Scientist: An aspartate on an acidic helix sits at the heart of this site, on a DUF6483 family protein from Clostridiaceae. The binder is a nanobody, numbered straight along its chain rather than by an antibody scheme.

The target sequence is: MLTDDFIIEQSMMIIRFLKTALISPGGGFIEEVEDIPFQSPQLEIKKELESLMKQKEYCQAEDLLYEQLEQEESDDNLCLGLWFYNRLLGEDEKTMEEHNFGKDEILAGLKELESKKIDF

The starting design is: QVQLVESGGGSVQAGGSLRLSCAASGKLSSFPGVGWFRQAPGKEREGVAALNTKDGSTYYADSVKGRFTVSLDNAKNTVYLQMNSLKPEDTALYYCAAFRGHRQDFLNPNNYVYWGQGTQVTVSA

The predicted pose of the binder on its target:
């Protein structure tokens, strides 16, 4: 099994790749992942994701994200995924584990996003 | 927005067979986990059979191993549960369920986000 330090390190590498590879909403490059300027409909989805994370419904939040990606693998939706996993790296690890969501899931999700960008 | 609809439930005598079907409004290949769960009256919901759509691995409760088979037909966008050698203790409401994220325990109902309404299976002695 991967150590927490390794999982965080690999997750940050993928975040840096996606930050460079994706086009920000409205065009241009992504300055800060936390401040990606989402527009509708991704802005409304981001608000739903924030609400679910506040309720500690991490599995439901992740599934909502992938529901959007199934409809369209646009850079806008991939930016939403990038934002989501970056936010989860800052969440309390013990709280997430208690709600059935581990750091290994963050790395797995980021790898999935990375593969979607590389393969297109 | 995802809808799962079970069918194929019914009454059968012990030793009989039934095949349950679950149709989905979204592509089943986009759900890393798809599975069947059941709940008998007064009991907790339990995992019956599930599959990992990415690598094809299947998982079964010990009580159904060798009798039940879970499968996915991508062309029909349908997951099946073939139930053979049915026993009265298999009587339950059977649910199809799925998740889109990346979870590892495929028989744990707490890992599943999308659920059907269920189809009744009744096995007479």

How do they meet?

Colleague: Every structure and outcome here is computed, not measured. That aspartate is the target's D63, with E62, E67 and E70 nearby. Another helical stretch supplies E105, A108, G109 and E112, and a loop supplies N100 and F101. The nanobody binds mainly through CDR3 in the model, while its K54, in CDR2, pairs with the target's E112.

Scientist: The binder's V113, in CDR3, rests against the target's Q60 and D63. Any binding benefit from V113→A?

Colleague: None. It's a predicted liability. The mutant has no reliable pose, but alanine may simply be too short to fill the space.

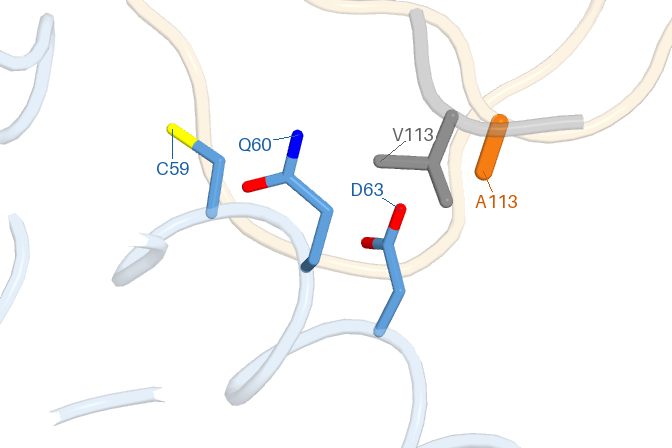
V113→A beside the target's C59, Q60 and D63, with the old side chain gray, the new one orange and target residues blue. Dashes in these pictures mark polar contacts in a single prediction; only those that persist from model to model count as bonds in the text.

Scientist: Is V113→F, at that same contact, likely to hurt the interaction?

Colleague: Yes, it likely hurts it. The model again can't settle on a pose. A phenyl ring may crowd the helix, which suggests a preference for something near valine's size.

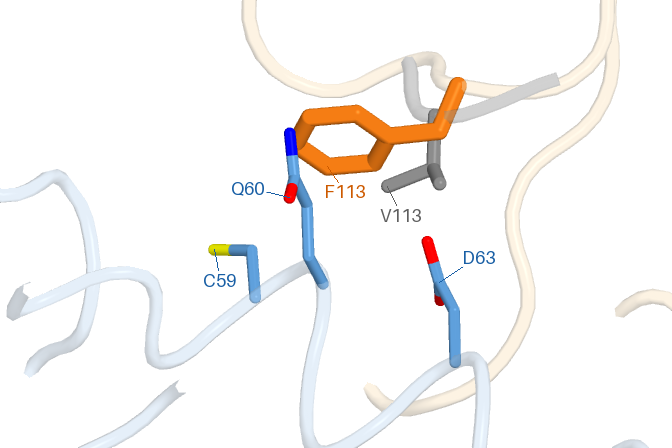
V113→F with the target's C59, Q60 and D63.

Scientist: The binder's R103, also in CDR3, forms salt bridges with the target's E62 and D63, lies against C59 and hydrogen-bonds to its backbone. With R103→G, is binding tightened or loosened?

Colleague: Loosened, by the look of the prediction, with no dependable pose. Glycine has no side chain to pair with those acids, which probably explains the loss.

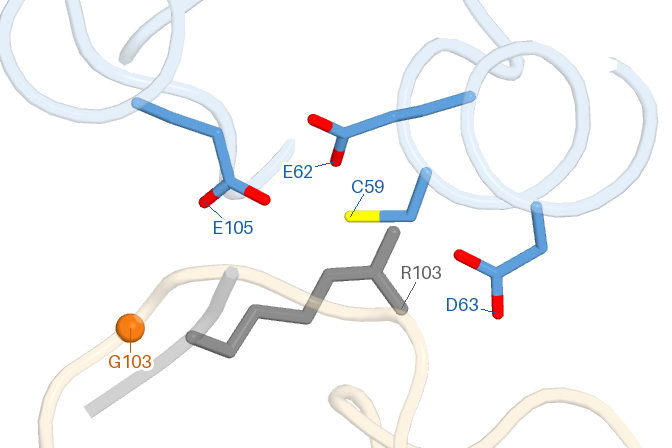
R103→G, laid onto the earlier design's pose, with the target's C59, E62, D63 and E105.

Scientist: Further along CDR3, N111 only grazes the target's N100. Is N111→S a favourable change?

Colleague: Yes, it's predicted to be favourable, and this mutant becomes the working design. Serine hydrogen-bonds to the target's N100, and the binder's H102 switches its backbone hydrogen bond from the target's E105 to E62. The smaller side chain may let the loop settle better.

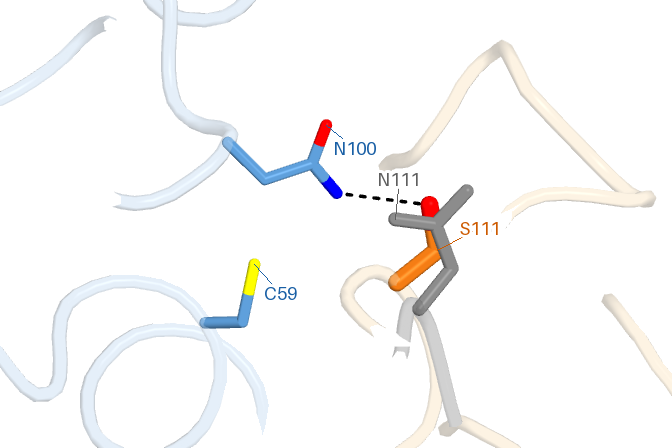
N111→S with the target's C59 and N100.

Scientist: The binder's Q104, in CDR3, just brushes the target's E105 and A108. Does Q104→S impair binding?

Colleague: Yes, predicted binding is impaired, and the pose becomes uncertain. Such faint contacts don't explain the loss.

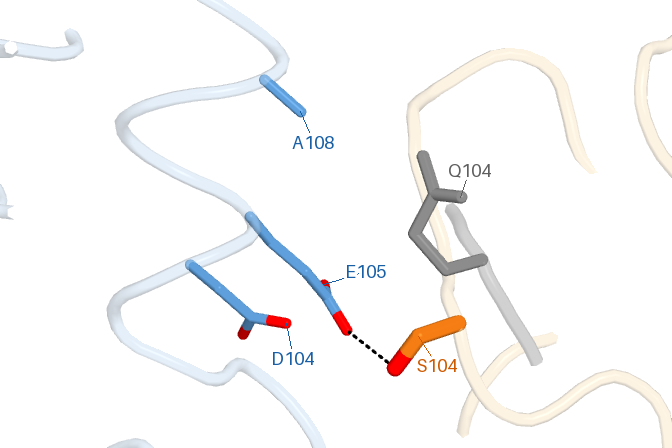
Q104→S with the target's D104, E105 and A108.

Scientist: In the working design, R103 still pairs with the target's E62 and D63, and lies against C59 and E105. Any benefit from R103→S?

Colleague: None. It's a large predicted liability, with no trustworthy pose. A short, neutral hydroxyl presumably can't replace a long, positive side chain among these acids.

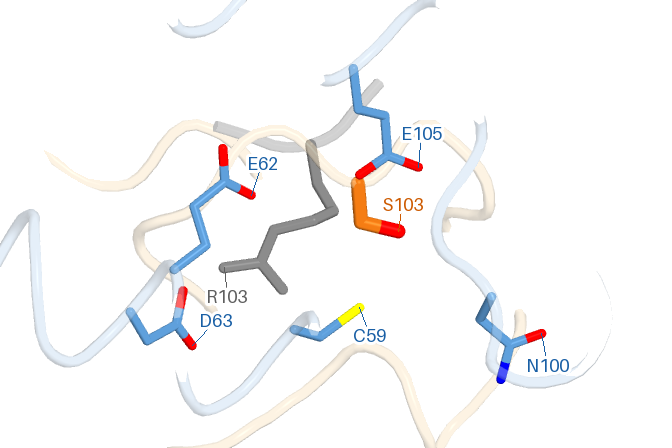
R103→S with the target's C59, E62, D63, N100 and E105.

Scientist: The binder's G101, in CDR3, hydrogen-bonds through its backbone to the target's D63. Is G101→R likely to hurt?

Colleague: Yes, it likely hurts a great deal, and no clear pose emerges. Positive charge suits an acidic surface in general, but the backbone runs so close to the helix here that there may be no room for arginine.

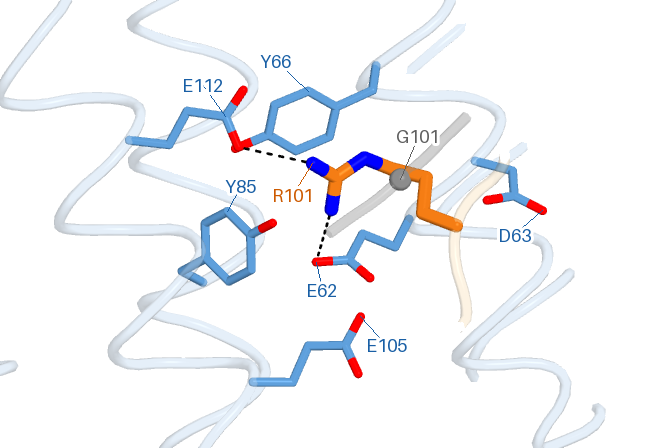
G101→R with the target's E62, D63, Y66, Y85, E105 and E112.

Scientist: The binder's S111 has its hydrogen bond to the target's N100. With S111→Y, is binding tightened or loosened?

Colleague: Loosened, according to the model, which can't place the mutant with confidence. Tyrosine keeps a hydroxyl but carries it on a large ring, probably too bulky for a spot where serine outdid asparagine.

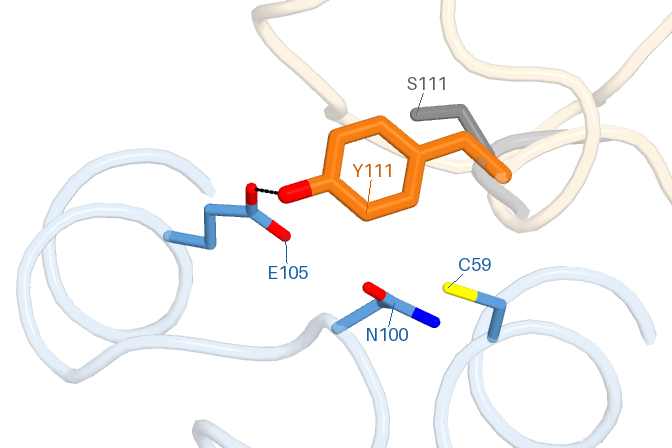
S111→Y with the target's C59, N100 and E105.

Scientist: The binder's H102, in CDR3, sits against the target's A108 and G109, with its backbone bonded to E62. Is H102→R favourable?

Colleague: No, it's predicted to be strongly unfavourable, and the pose is unresolved. Despite the surrounding acids, alanine and glycine make a small uncharged patch, likely a poor home for arginine's charged tip.

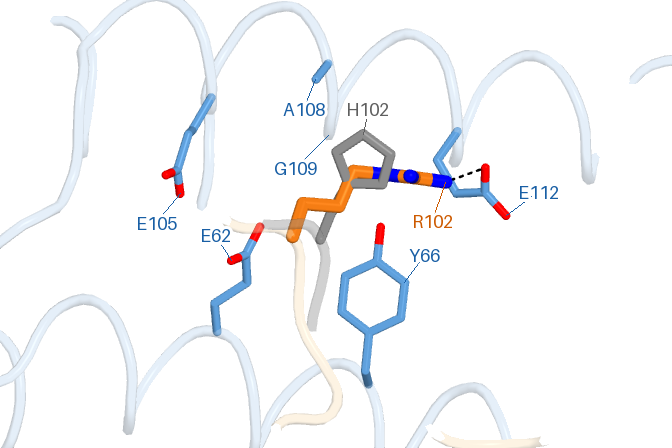
H102→R with the target's E62, Y66, E105, A108, G109 and E112.

Scientist: The binder's N110, in CDR3, leans on the target's N100 and makes a backbone hydrogen bond to it. Does N110→G impair binding?

Colleague: No, it improves predicted binding, and joins N111→S in the working design. Glycine only skims the target's C59 and N100, and the binder's S111 loses its hydrogen bond. But the binder's R103 now reaches the target's F101, and the binder's Y114 hydrogen-bonds to the target's E67. Glycine's flexibility may let the loop trade local contacts for better ones elsewhere.

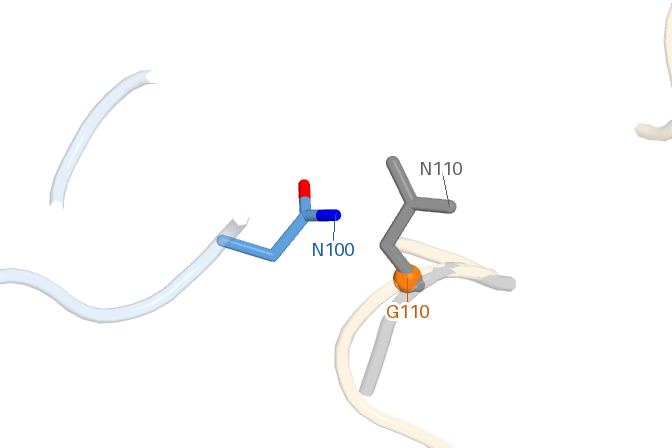
N110→G with the target's N100.

Scientist: The binder's V113 now touches the target's C59, Q60 and D63. Any benefit from V113→T?

Colleague: None. On this background it's a predicted liability. Threonine keeps those contacts and adds a hydrogen bond to D63, but the binder's H102 loses touch with the target's Y66, and its R103 with the target's F101. Those losses may outweigh the new bond.

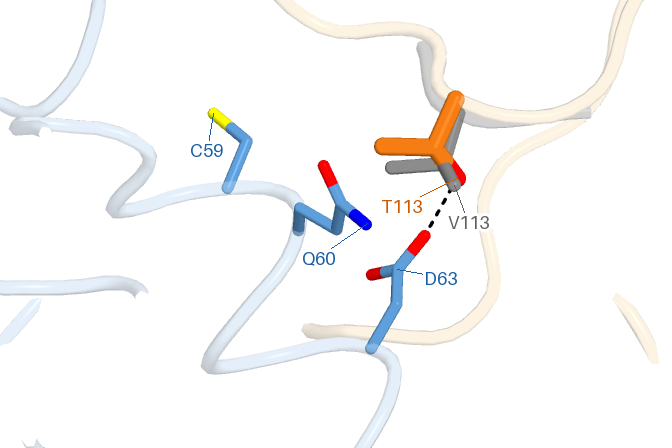
V113→T with the target's C59, Q60 and D63.

Scientist: The binder's Q104 now lies against the target's E105. Is Q104→S likely to hurt in this setting?

Colleague: Yes, it likely hurts here too. Serine hardly reaches E105, and the binder's R103 slips off the target's F101. Glutamine's length may help brace this part of the loop.

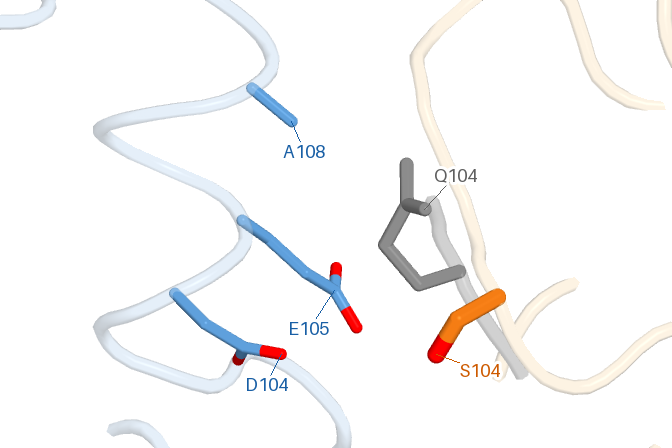
Q104→S with the target's D104, E105 and A108.

Scientist: The binder's R100, in CDR3, lies along the target's D63, Y66 and E67, with a backbone hydrogen bond to D63 and a salt bridge to E70. Its R103 contacts the target's C59, F101 and E105 and pairs with E62 and D63. With R100→I and R103→K together, is binding tightened or loosened?

Colleague: Much loosened, by the look of the prediction, with no reliable pose. Isoleucine can't form a salt bridge, and lysine keeps the charge but lacks arginine's broad hydrogen-bonding head. Either edit, or both, could be responsible.

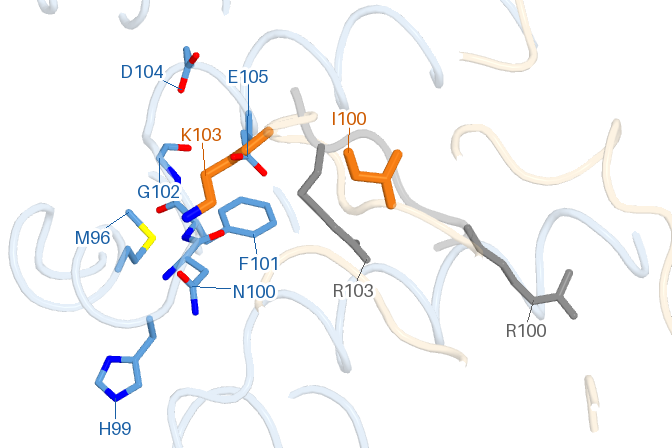
R100→I and R103→K, laid onto the earlier design's pose, with target residues including N100, F101, D104 and E105.

Scientist: Is R103→F favourable, given that the arginine touches the target's F101 as well as those acids?

Colleague: No, it's expected to be strongly unfavourable, and the model finds no convincing pose. A ring offers bulk but no charge. As with glycine and serine, losing the salt bridges is the likely cause.

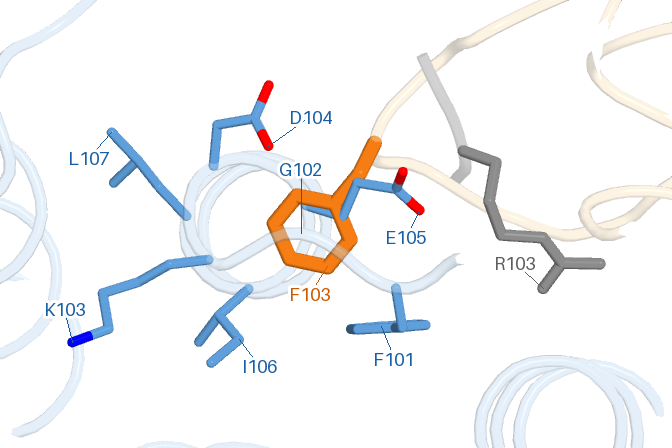
R103→F, laid onto the earlier design's pose, with target residues including F101, D104 and E105.

Scientist: Does R100→P impair binding, at the arginine that bonds to the target's D63 and E70?

Colleague: Yes, predicted binding is badly impaired, and the pose is uncertain. Proline removes the charge, has no backbone NH to donate and restricts the loop's shape. Any of these could contribute.

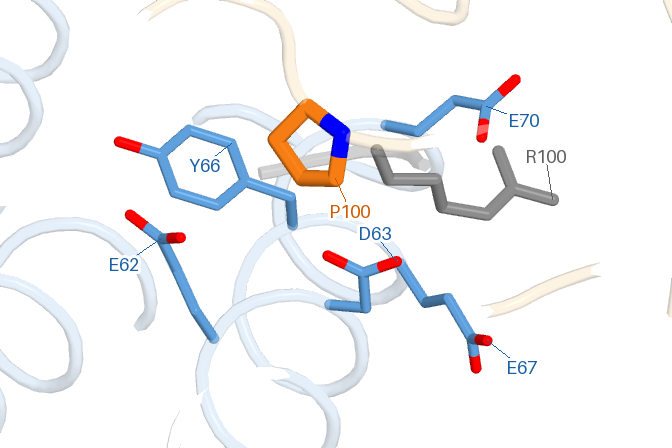
R100→P, laid onto the earlier design's pose, with the target's E62, D63, Y66, E67 and E70.

Scientist: The binder's H102 now meets the target's Y66, A108 and E112, with its backbone bonded to E62, while its V113 rests on the target's C59, Q60 and D63. Any benefit from H102→M with V113→T?

Colleague: Yes, a large predicted benefit, and both edits enter the working design. Methionine keeps histidine's contacts and adds the target's G109. Threonine again keeps valine's contacts and hydrogen-bonds to D63, though the binder's R103 loses its bond to the target's C59 backbone. Since V113→T alone did worse, methionine probably drives the gain, its flexible, nonpolar chain fitting between the helices. Without an H102→M mutant on its own, we can't tell whether threonine helps alongside it.

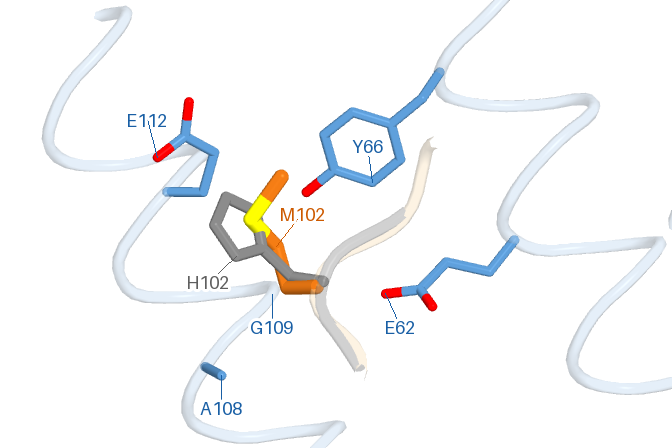
H102→M with the target's E62, Y66, A108, G109 and E112.

Scientist: Which design comes out best overall?

Colleague: That one, carrying H102→M, N110→G, N111→S and V113→T. It has a confidently modelled interface and is predicted to bind far better than the start.

Its sequence is: QVQLVESGGGSVQAGGSLRLSCAASGKLSSFPGVGWFRQAPGKEREGVAALNTKDGSTYYADSVKGRFTVSLDNAKNTVYLQMNSLKPEDTALYYCAAFRGMRQDFLNPGSYTYWGQGTQVTVSA

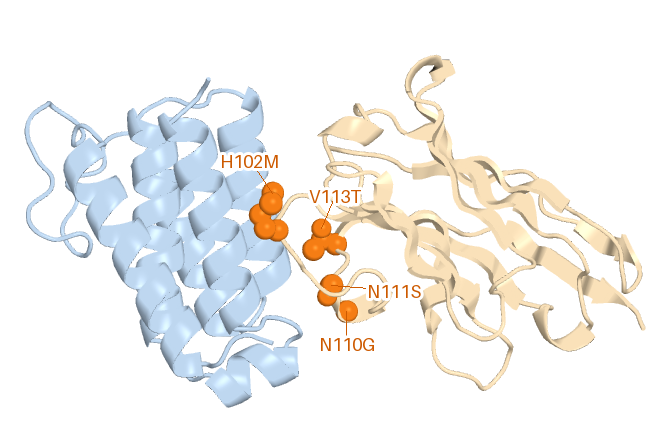
The whole final complex, with the target pale blue, the binder pale orange and side chains that differ from the start as orange spheres.

Scientist: So what does this target want from a binder?

Colleague: The predictions favor a CDR3 whose positions 100 to 103 carry the interface. They favor arginine at 100 to reach the target's E70, glycine at 101 to fit close to D63, methionine at 102 against Y66, A108 and G109, and arginine at 103 to pair with E62 and D63.

Around that core, they favor glutamine over serine at the binder's 104, small residues at 110 and 111, and a medium, branched side chain at 113, with threonine supported only alongside methionine at 102. In the final model, the binder's S30, K54, N108 and Y114 also make polar contacts with the target's E70, E112, N100 and E67 respectively, though no mutant tests them.

The predictions argue against replacing either arginine, shrinking 113 to alanine, or putting aromatic rings at 111 or 113. They also argue against arginine at 101 or 102: even on this acidic surface, positive charge seems to help only where it has room and an acid within reach.